# Substitutions in a helical minibinder against a Bacillota phage holin

The starting design is an 89-residue minibinder whose two helices, joined by a loop, lie along a helical surface of a phage holin from Bacillota. The target sequence may represent one domain of that protein.

Target: MFQYIAAHWIEWLFAAISGALFAAYRGLSKRLKTEVVKSQAINAAVLALLHDRLYQACQFYISRGYCTVGDRDNLEYMFKPYKALGGNGTGEELYNRCLALEYGPAERED

Starting design: WLRIIRIIVRRVNRQTREQIKKLKKILKVLRRLRRHTPTGSRRTRRRTTRIIRRLLKKVKKLLRQVRQVRRIQRILIILIILQQIFFWW

Predicted complex (target, then binder):
Amino acid sequence: MFQYIAAHWIEWLFAAISGALFAAYRGLSKRLKTEVVKSQAINAAVLALLHDRLYQACQFYISRGYCTVGDRDNLEYMFKPYKALGGNGTGEELYNRCLALEYGPAERED
Amino acid sequence: WLRIIRIIVRRVNRQTREQIKKLKKILKVLRRLRRHTPTGSRRTRRRTTRIIRRLLKKVKKLLRQVRQVRRIQRILIILIILQQIFFWW
């Protein structure tokens, strides 16, 4: 008689373990989703900072009408991380406009 | 069905690794920005320094949390292997 109960305990134990695994997995997936949302918010904040610095630098260079080697290095210093974090559109456009400017006035001999 | 569970675990592991890499990139960029003095007014510099400091704190905290998720993922893999052994038995 008690042998029937003992045989069913293995089935109950297996079901309990499977249920615990699904619960742990759901908890982990929820936690990961929360971390992804926070990471996206931080990424957006850093992109806004980089965009602001690119905008200020680009406006200065465009008003002056040329870029020196140092100015190009400064733009690349900001643009590389901007693109690496997923920055596109207006920041890339500003960067490309500044690259189209002539090199500084000390470049040419005459 | 067990195949589905394995695919989901692999996917979550990959996502965690990608998040750690992304957070390390963000941390690197923030440290770079902290060193680099922006062109602009002194008022703009003070605001930017505060924002960078706050973001550094948040990134460090988030990196610790994601590393904890990685630990839990390792425990889950062990439990899945044990469940497969019991199923076979």

Binder helix 1 runs from target Y25 past N43 to R53, also touching Y77, P81 and L85. The loop meets target R53 and N74, and helix 2 returns past target L49, E35 and L28 to F14. All structures and binding outcomes here are computed, with no experimental measurement behind them.

## Round 1: Q15->N/L23->I/L55->A/L76->I

The predicted interaction with the target suffers greatly, and the starting design is retained. Originally, binder Q15 rests on target L32, binder L55 on target A45, and binder L76 on target A24 and Y25, while binder L23 grazes target S39. The variant cannot be placed reliably. Shortening or reshaping several side chains may loosen the fit, but none can be singled out.

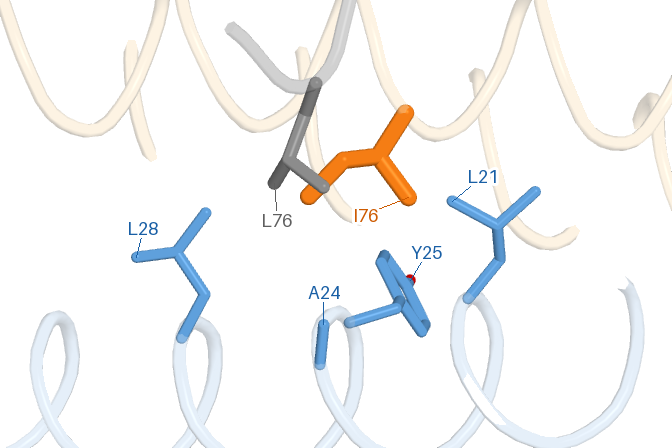
Binder L76->I beside target L21, A24, Y25 and L28, with the old side chain gray, the new one orange and target residues blue. These views use one predicted model apiece and draw its polar contacts as dashes; some don't hold up in repeat predictions, and the text doesn't count them.

## Round 2: K25->P/V29->G/L62->A/Q83->A

The computed binding verdict is unfavorable, and the set is dropped. Beforehand, binder K25 lies near target L85, binder V29 covers target P81 and L85, binder L62 meets target E35, K38 and S39, and binder Q83 hydrogen-bonds to target S18. No dependable arrangement emerges for the variant. Proline and glycine may destabilize helix 1, while the alanines offer less surface on helix 2.

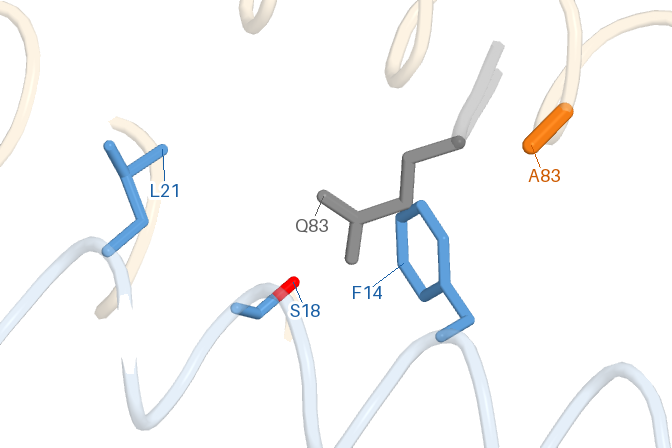
Binder Q83->A beside target F14, S18 and L21.

## Round 3: T48->Q/F87->A

Our model estimates that this pair boosts binding greatly. On helix 2, binder T48 hardly reaches target R53, whereas the longer glutamine lies against target L49 and hydrogen-bonds to D52 and R53. An amide both donates and accepts hydrogen bonds, which suits these oppositely charged neighbors. Near the end of that helix, binder A87 settles against target F14, where phenylalanine had no stable contact. Either substitution could drive the gain, and both are carried forward.

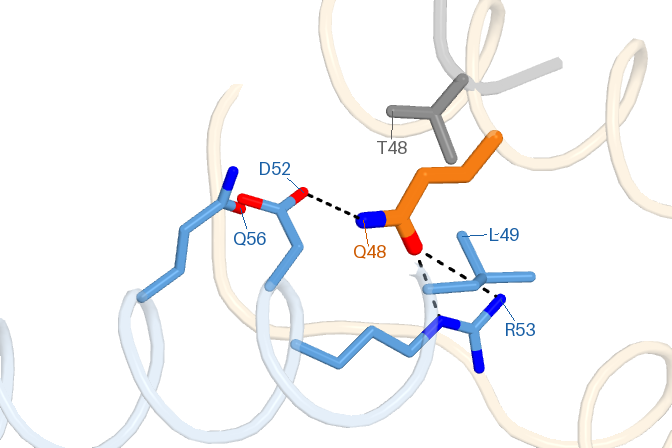
Binder T48->Q beside target L49, D52, R53 and Q56.

## Round 4: T44->Y

This substitution raises predicted affinity. Binder T44, early in helix 2, only brushes target Q56. Tyrosine lies against target D52 and Q56 and hydrogen-bonds to D52, so its ring and hydroxyl probably span a gap that threonine cannot. Nearby, binder I51 gains contact with target L49, although binder H36 loses a backbone hydrogen bond to target R53. Y44 joins the best design so far.

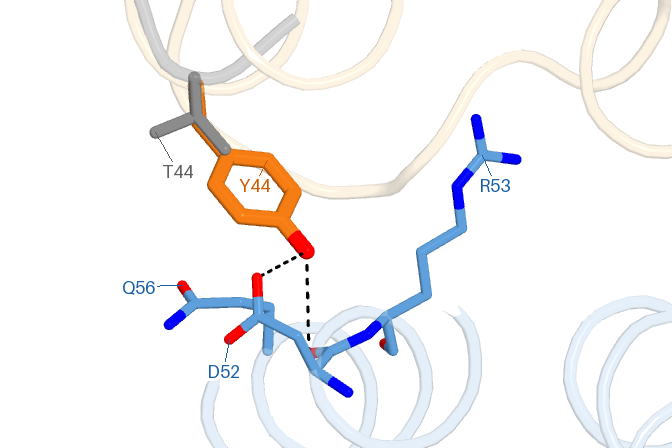
Binder T44->Y beside target D52, R53 and Q56.

## Round 5: I8->L/L62->N/Q65->E/V69->I

The modelled interaction benefits. Binder L8 adds target Y25 to an existing F22 contact, and the larger binder I69 extends from target L28 to R31 and L32. Binder N62 exchanges leucine's contacts with target K38 and S39 for hydrogen bonds to the side chain and backbone of target E35. Binder E65 forms a salt bridge with target R31, though it sits close to the like-charged E35. Added packing and polar pairing plausibly outweigh that repulsion. All four are carried forward, with their separate contributions unresolved.

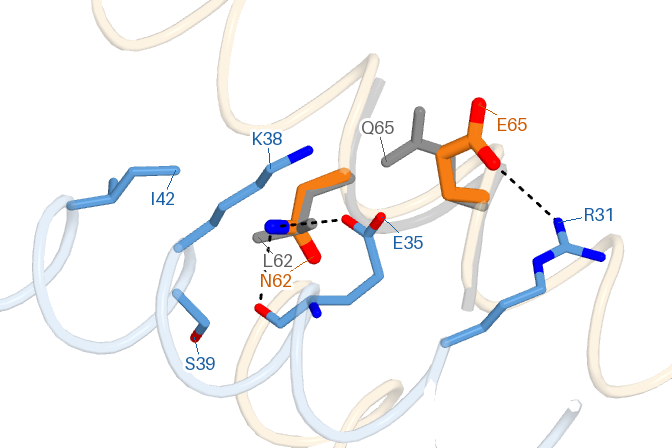
Binder L62->N/Q65->E beside target R31, E35, K38, S39 and I42.

## Round 6: R32->M

The predicted verdict on binding is neutral. At the end of helix 1, methionine preserves the arginine's packing against target Y77 and P81 but loses its hydrogen bond to the Y77 backbone. The long aliphatic stretch may therefore matter more than the charged tip. The binder keeps R32.

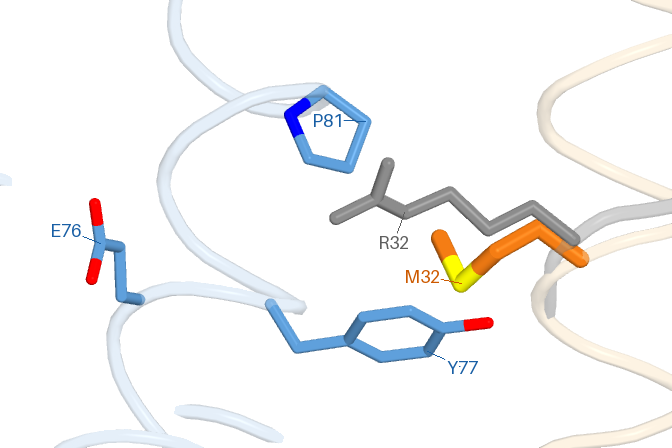
Binder R32->M beside target E76, Y77 and P81.

## Round 7: V12->W/N13->F/K25->Q/A87->M

Our model finds binding essentially unchanged, and the set is not adopted. Binder W12 reaches target L28 and hydrogen-bonds to S29, while binder Q25 preserves the bond to the backbone of target A84. Binder F13 loses the hydrogen bond to target Y25, binder M87 only skims target F14, and the binder's N-terminal contacts with target S18 and F22 disappear. Gains and losses may cancel.

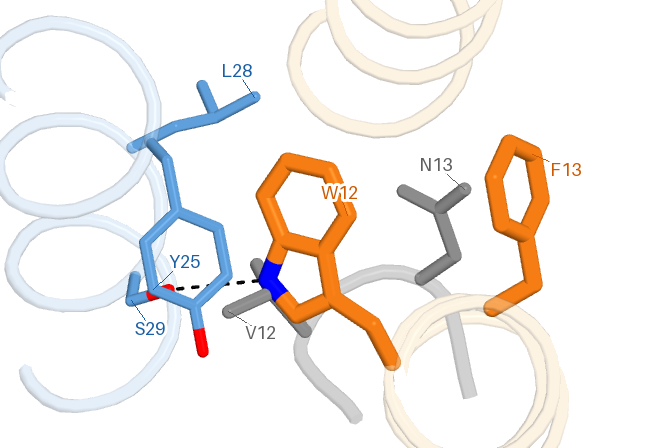
Binder V12->W/N13->F beside target Y25, L28 and S29.

## Round 8: I5->T/V12->K/Q48->F/L79->V

These substitutions lower predicted affinity sharply and are discarded. Binder F48 still touches target R53 but gives up target L49 and the hydrogen bonds to D52 and R53. Binder T5 leaves target F22, binder K12 leaves target S29, and binder V79 stays on target L21. Similar N-terminal losses are tolerated in round 7, so position 48 is a likely, though unisolated, cause.

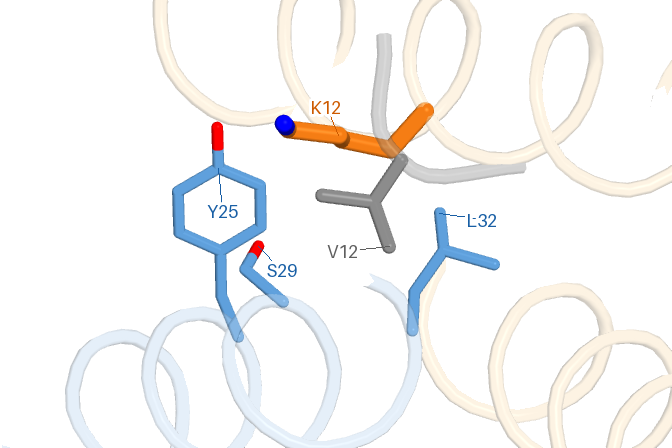
Binder V12->K beside target Y25, S29 and L32.

## Round 9: I4->L

The computed interaction is largely unaffected. Binder I4 makes only glancing contact with target F22, and leucine makes no lasting contact, as might be expected at the edge of an interface. The binder keeps I4.

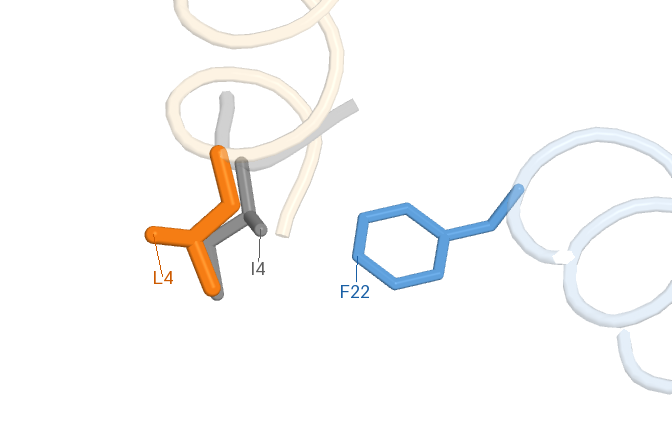
Binder I4->L beside target F22.

## Round 10: Q83->N/F86->L

For this pair, the modelled verdict is neutral, and neither is kept. Binder N83 retains the hydrogen bond to target S18, trades packing against target F14 for a bond to its backbone, and touches target I17. Binder L86 gains a contact with target F14 that phenylalanine lacked. This end of helix 2 appears to accept alternative arrangements.

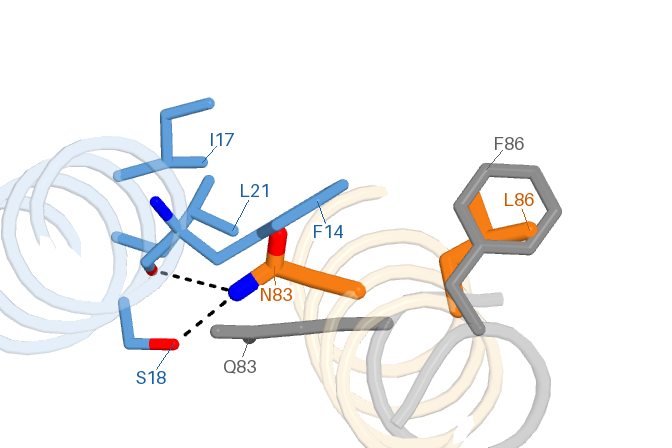
Binder Q83->N/F86->L beside target F14, I17, S18 and L21.

## Round 11: L8->I/L23->M/Q68->L/I77->L

Our model estimates no real change in binding, so the best design so far stands. Binder I8 loses target F22 and Y25, binder L68 cannot hydrogen-bond to target R31, and binder L77 gives up a marginal contact with target Y25. Binder M23 sits more firmly on target S39. The lost contacts seem either dispensable or compensated.

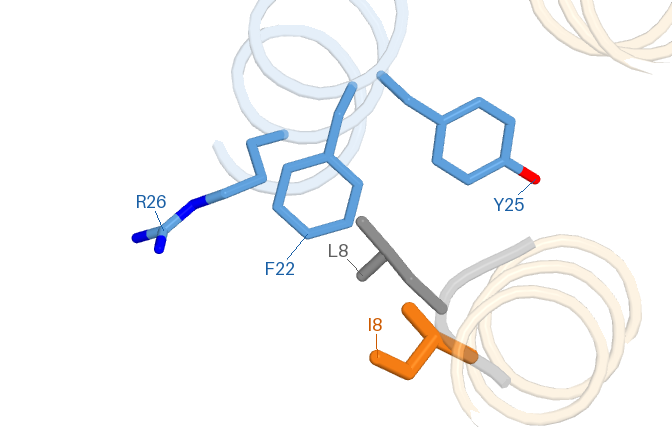
Binder L8->I beside target F22, Y25 and R26.

## Round 12: I5->L/L23->A/I72->E/I80->L

This set leaves predicted affinity about where it was and is not retained. Binder L5 and L80 maintain contact with target F22 and L21, respectively, while binder A23 falls short of target S39. Binder E72 stays on target L28 and forms a salt bridge with R31, but binder E65 and Q68 lose their bonds to that arginine. One partner apparently replaces the others without net gain.

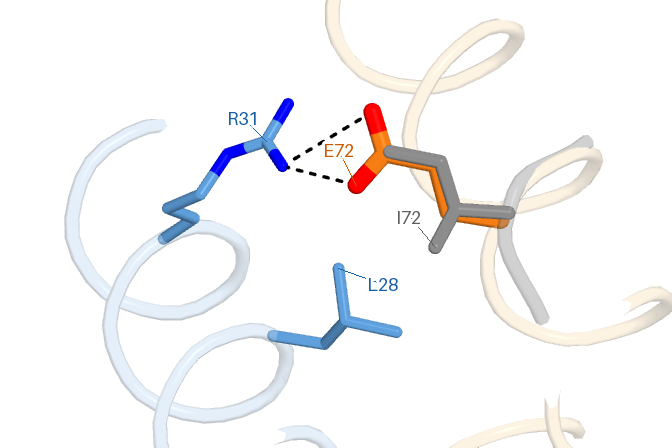
Binder I72->E beside target L28 and R31.

## Round 13: W1->Y/R11->E/Q19->N/R32->K

The predicted interaction suffers, and the variant is set aside. The shorter binder N19 keeps target V36 and S39 but loses target L32. Binder K32 remains on target Y77 but loses P81, which both arginine and methionine reach. Binder Y1 leaves target S18, and binder position 11 has no stable contact in either form. Reduced packing along helix 1 is a plausible explanation.

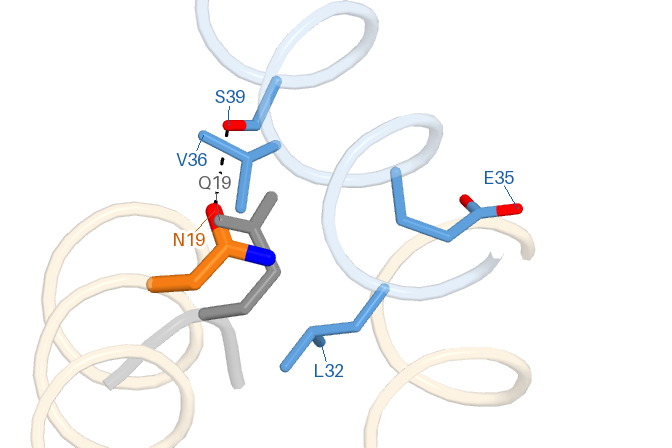
Binder Q19->N beside target L32, E35, V36 and S39.

## Round 14: V12->I/Q48->Y/I52->Y/Q68->Y

The computed verdict is strongly unfavorable, and nothing is carried forward. Binder Y48 hydrogen-bonds to target D52 but no longer to R53, and binder Y52 loses isoleucine's contact with target L49. Binder I12 loses target S29, and binder Y68 loses target R31. Those last two contacts are not clearly decisive, and two bulky rings one turn apart may simply fit poorly around target L49 and R53.

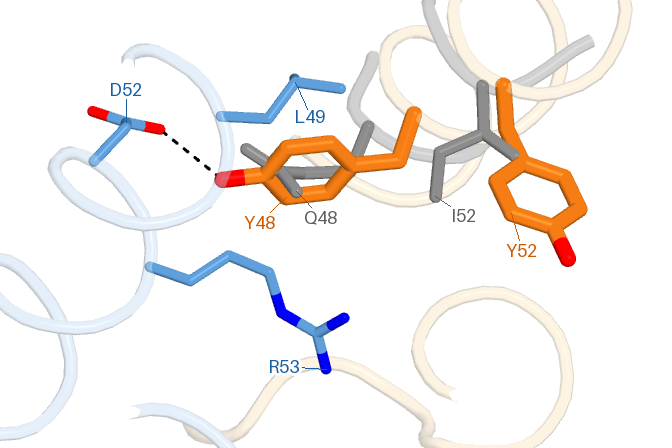
Binder Q48->Y/I52->Y beside target L49, D52 and R53.

## Round 15: F86->L

Our model indicates that this substitution alone leaves binding about the same. As in round 10, leucine gains contact with target F14, while binder W1 loses target S18 and binder L8 loses target Y25. An added contact thus need not improve the prediction, and binder F86 stays.

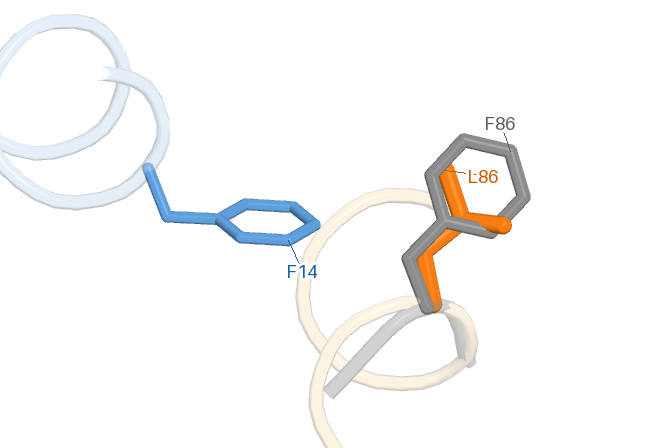
Binder F86->L beside target F14.

## Round 16: V9->G/L33->M

This pair keeps expected affinity roughly unchanged and is not adopted. Binder G9 loses valine's contact with target Y25. Binder M33 preserves leucine's contacts with target L50 and R53 and adds L49. The flexible hydrophobic chain seems to fit this site and may offset the loss.

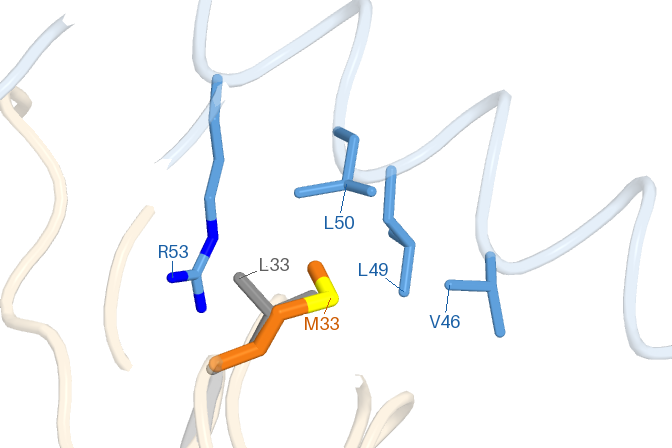
Binder L33->M beside target V46, L49, L50 and R53.

## Round 17: I26->H/V29->I/L33->V/P38->Y

The modelled interaction suffers, so the best design so far is retained. Binder H26 adds a hydrogen bond to target N43, binder I29 stays on target P81 and L85, and binder Y38 stays on target R53. However, binder V33 loses target L50, which leucine and methionine both reach, and binder T39 loses target A57. A short side chain at 33 or a loop reshaped by removing proline could be responsible.

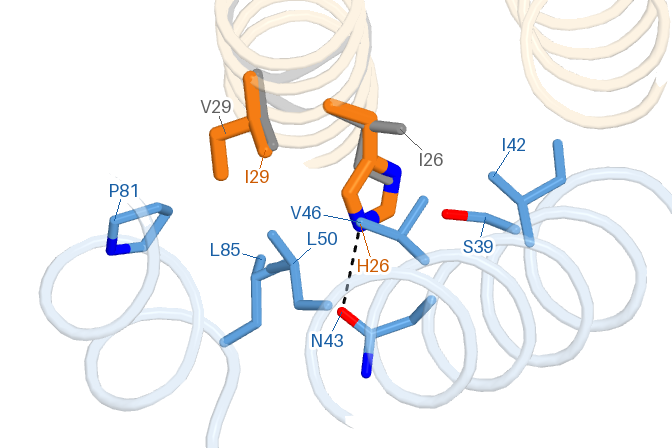
Binder I26->H/V29->I beside target S39, I42, N43, V46, L50, P81 and L85.

## Round 18: L8->F/L23->E/I72->M/A87->S

The predicted binding verdict is neutral, and the set is not kept. Binder F8 shifts from target F22 to R26 while holding Y25, and binder E23 gains a hydrogen bond to target S39. Binder M72 and S87 preserve contacts with target L28 and F14, respectively. Binder Q68 again loses its bond to target R31 without evident net cost.

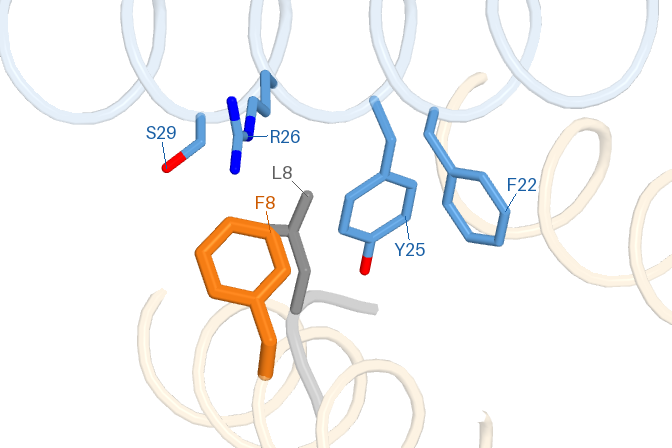
Binder L8->F beside target F22, Y25, R26 and S29.

## Round 19: L8->A/Q48->H/E65->Y/L76->Q

Our model estimates that these substitutions diminish binding, and they are dropped. Binder H48 retains hydrogen bonds to both target D52 and R53, so the cause may lie elsewhere. Binder A8 loses target F22, and binder Y65 loses the salt bridge to target R31. Binder Q76 bonds to the backbone of target L21 but leaves A24 and L28, placing a polar group on a largely hydrophobic patch.

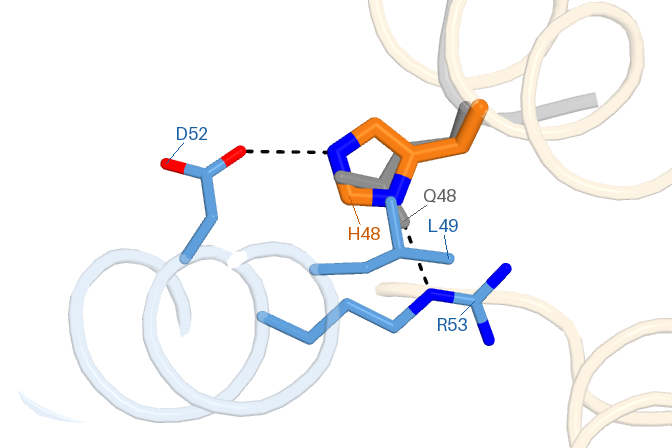
Binder Q48->H beside target L49, D52 and R53.

## Final design: I8->L/T44->Y/T48->Q/L62->N/Q65->E/V69->I/F87->A

The best design overall combines the substitutions of rounds 3, 4 and 5. It is predicted to bind far better than the starting design, with a confidently modelled interface.

Final design: WLRIIRILVRRVNRQTREQIKKLKKILKVLRRLRRHTPTGSRRYRRRQTRIIRRLLKKVKKNLREVRQIRRIQRILIILIILQQIFAWW

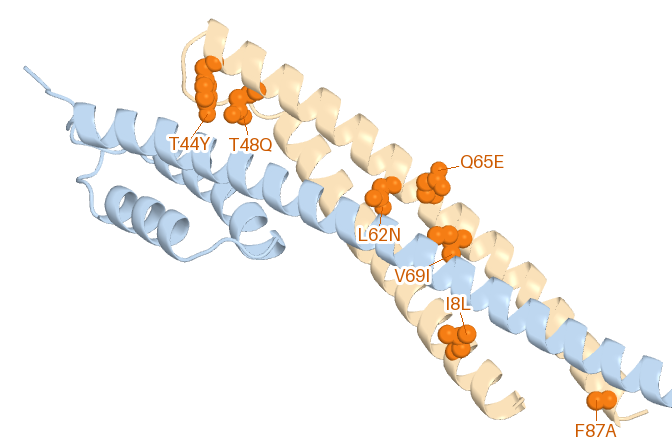
The whole final complex, with the target pale blue, the binder pale orange and side chains that differ from the start as orange spheres.

## What the target wants from a binder

The predictions most clearly favor hydrogen-bonding side chains that reach target D52 and R53. Tyrosine at binder position 44 helps on its own. Glutamine at 48, bonding to both target residues, accompanies the largest gain, together with alanine at 87.

They also favor aliphatic packing along both helices: leucine or methionine at binder 33 against target L50, isoleucine at binder 52 against target L49, and binder I69 and L76 around target L28. Long side chains at binder 19 and 32 appear useful for reaching target L32 and P81. Near target E35 and R31, the favored design places an amide at binder 62 and an acid at 65. The binder's termini and positions 23 and 68 seem more permissive.

The predictions disfavor sets containing phenylalanine or tyrosine at binder 48, tyrosine at 52, small residues at 33 or 55, glutamine at 76, or proline and glycine late in helix 1. Each of these cautions is inferred from combined substitutions.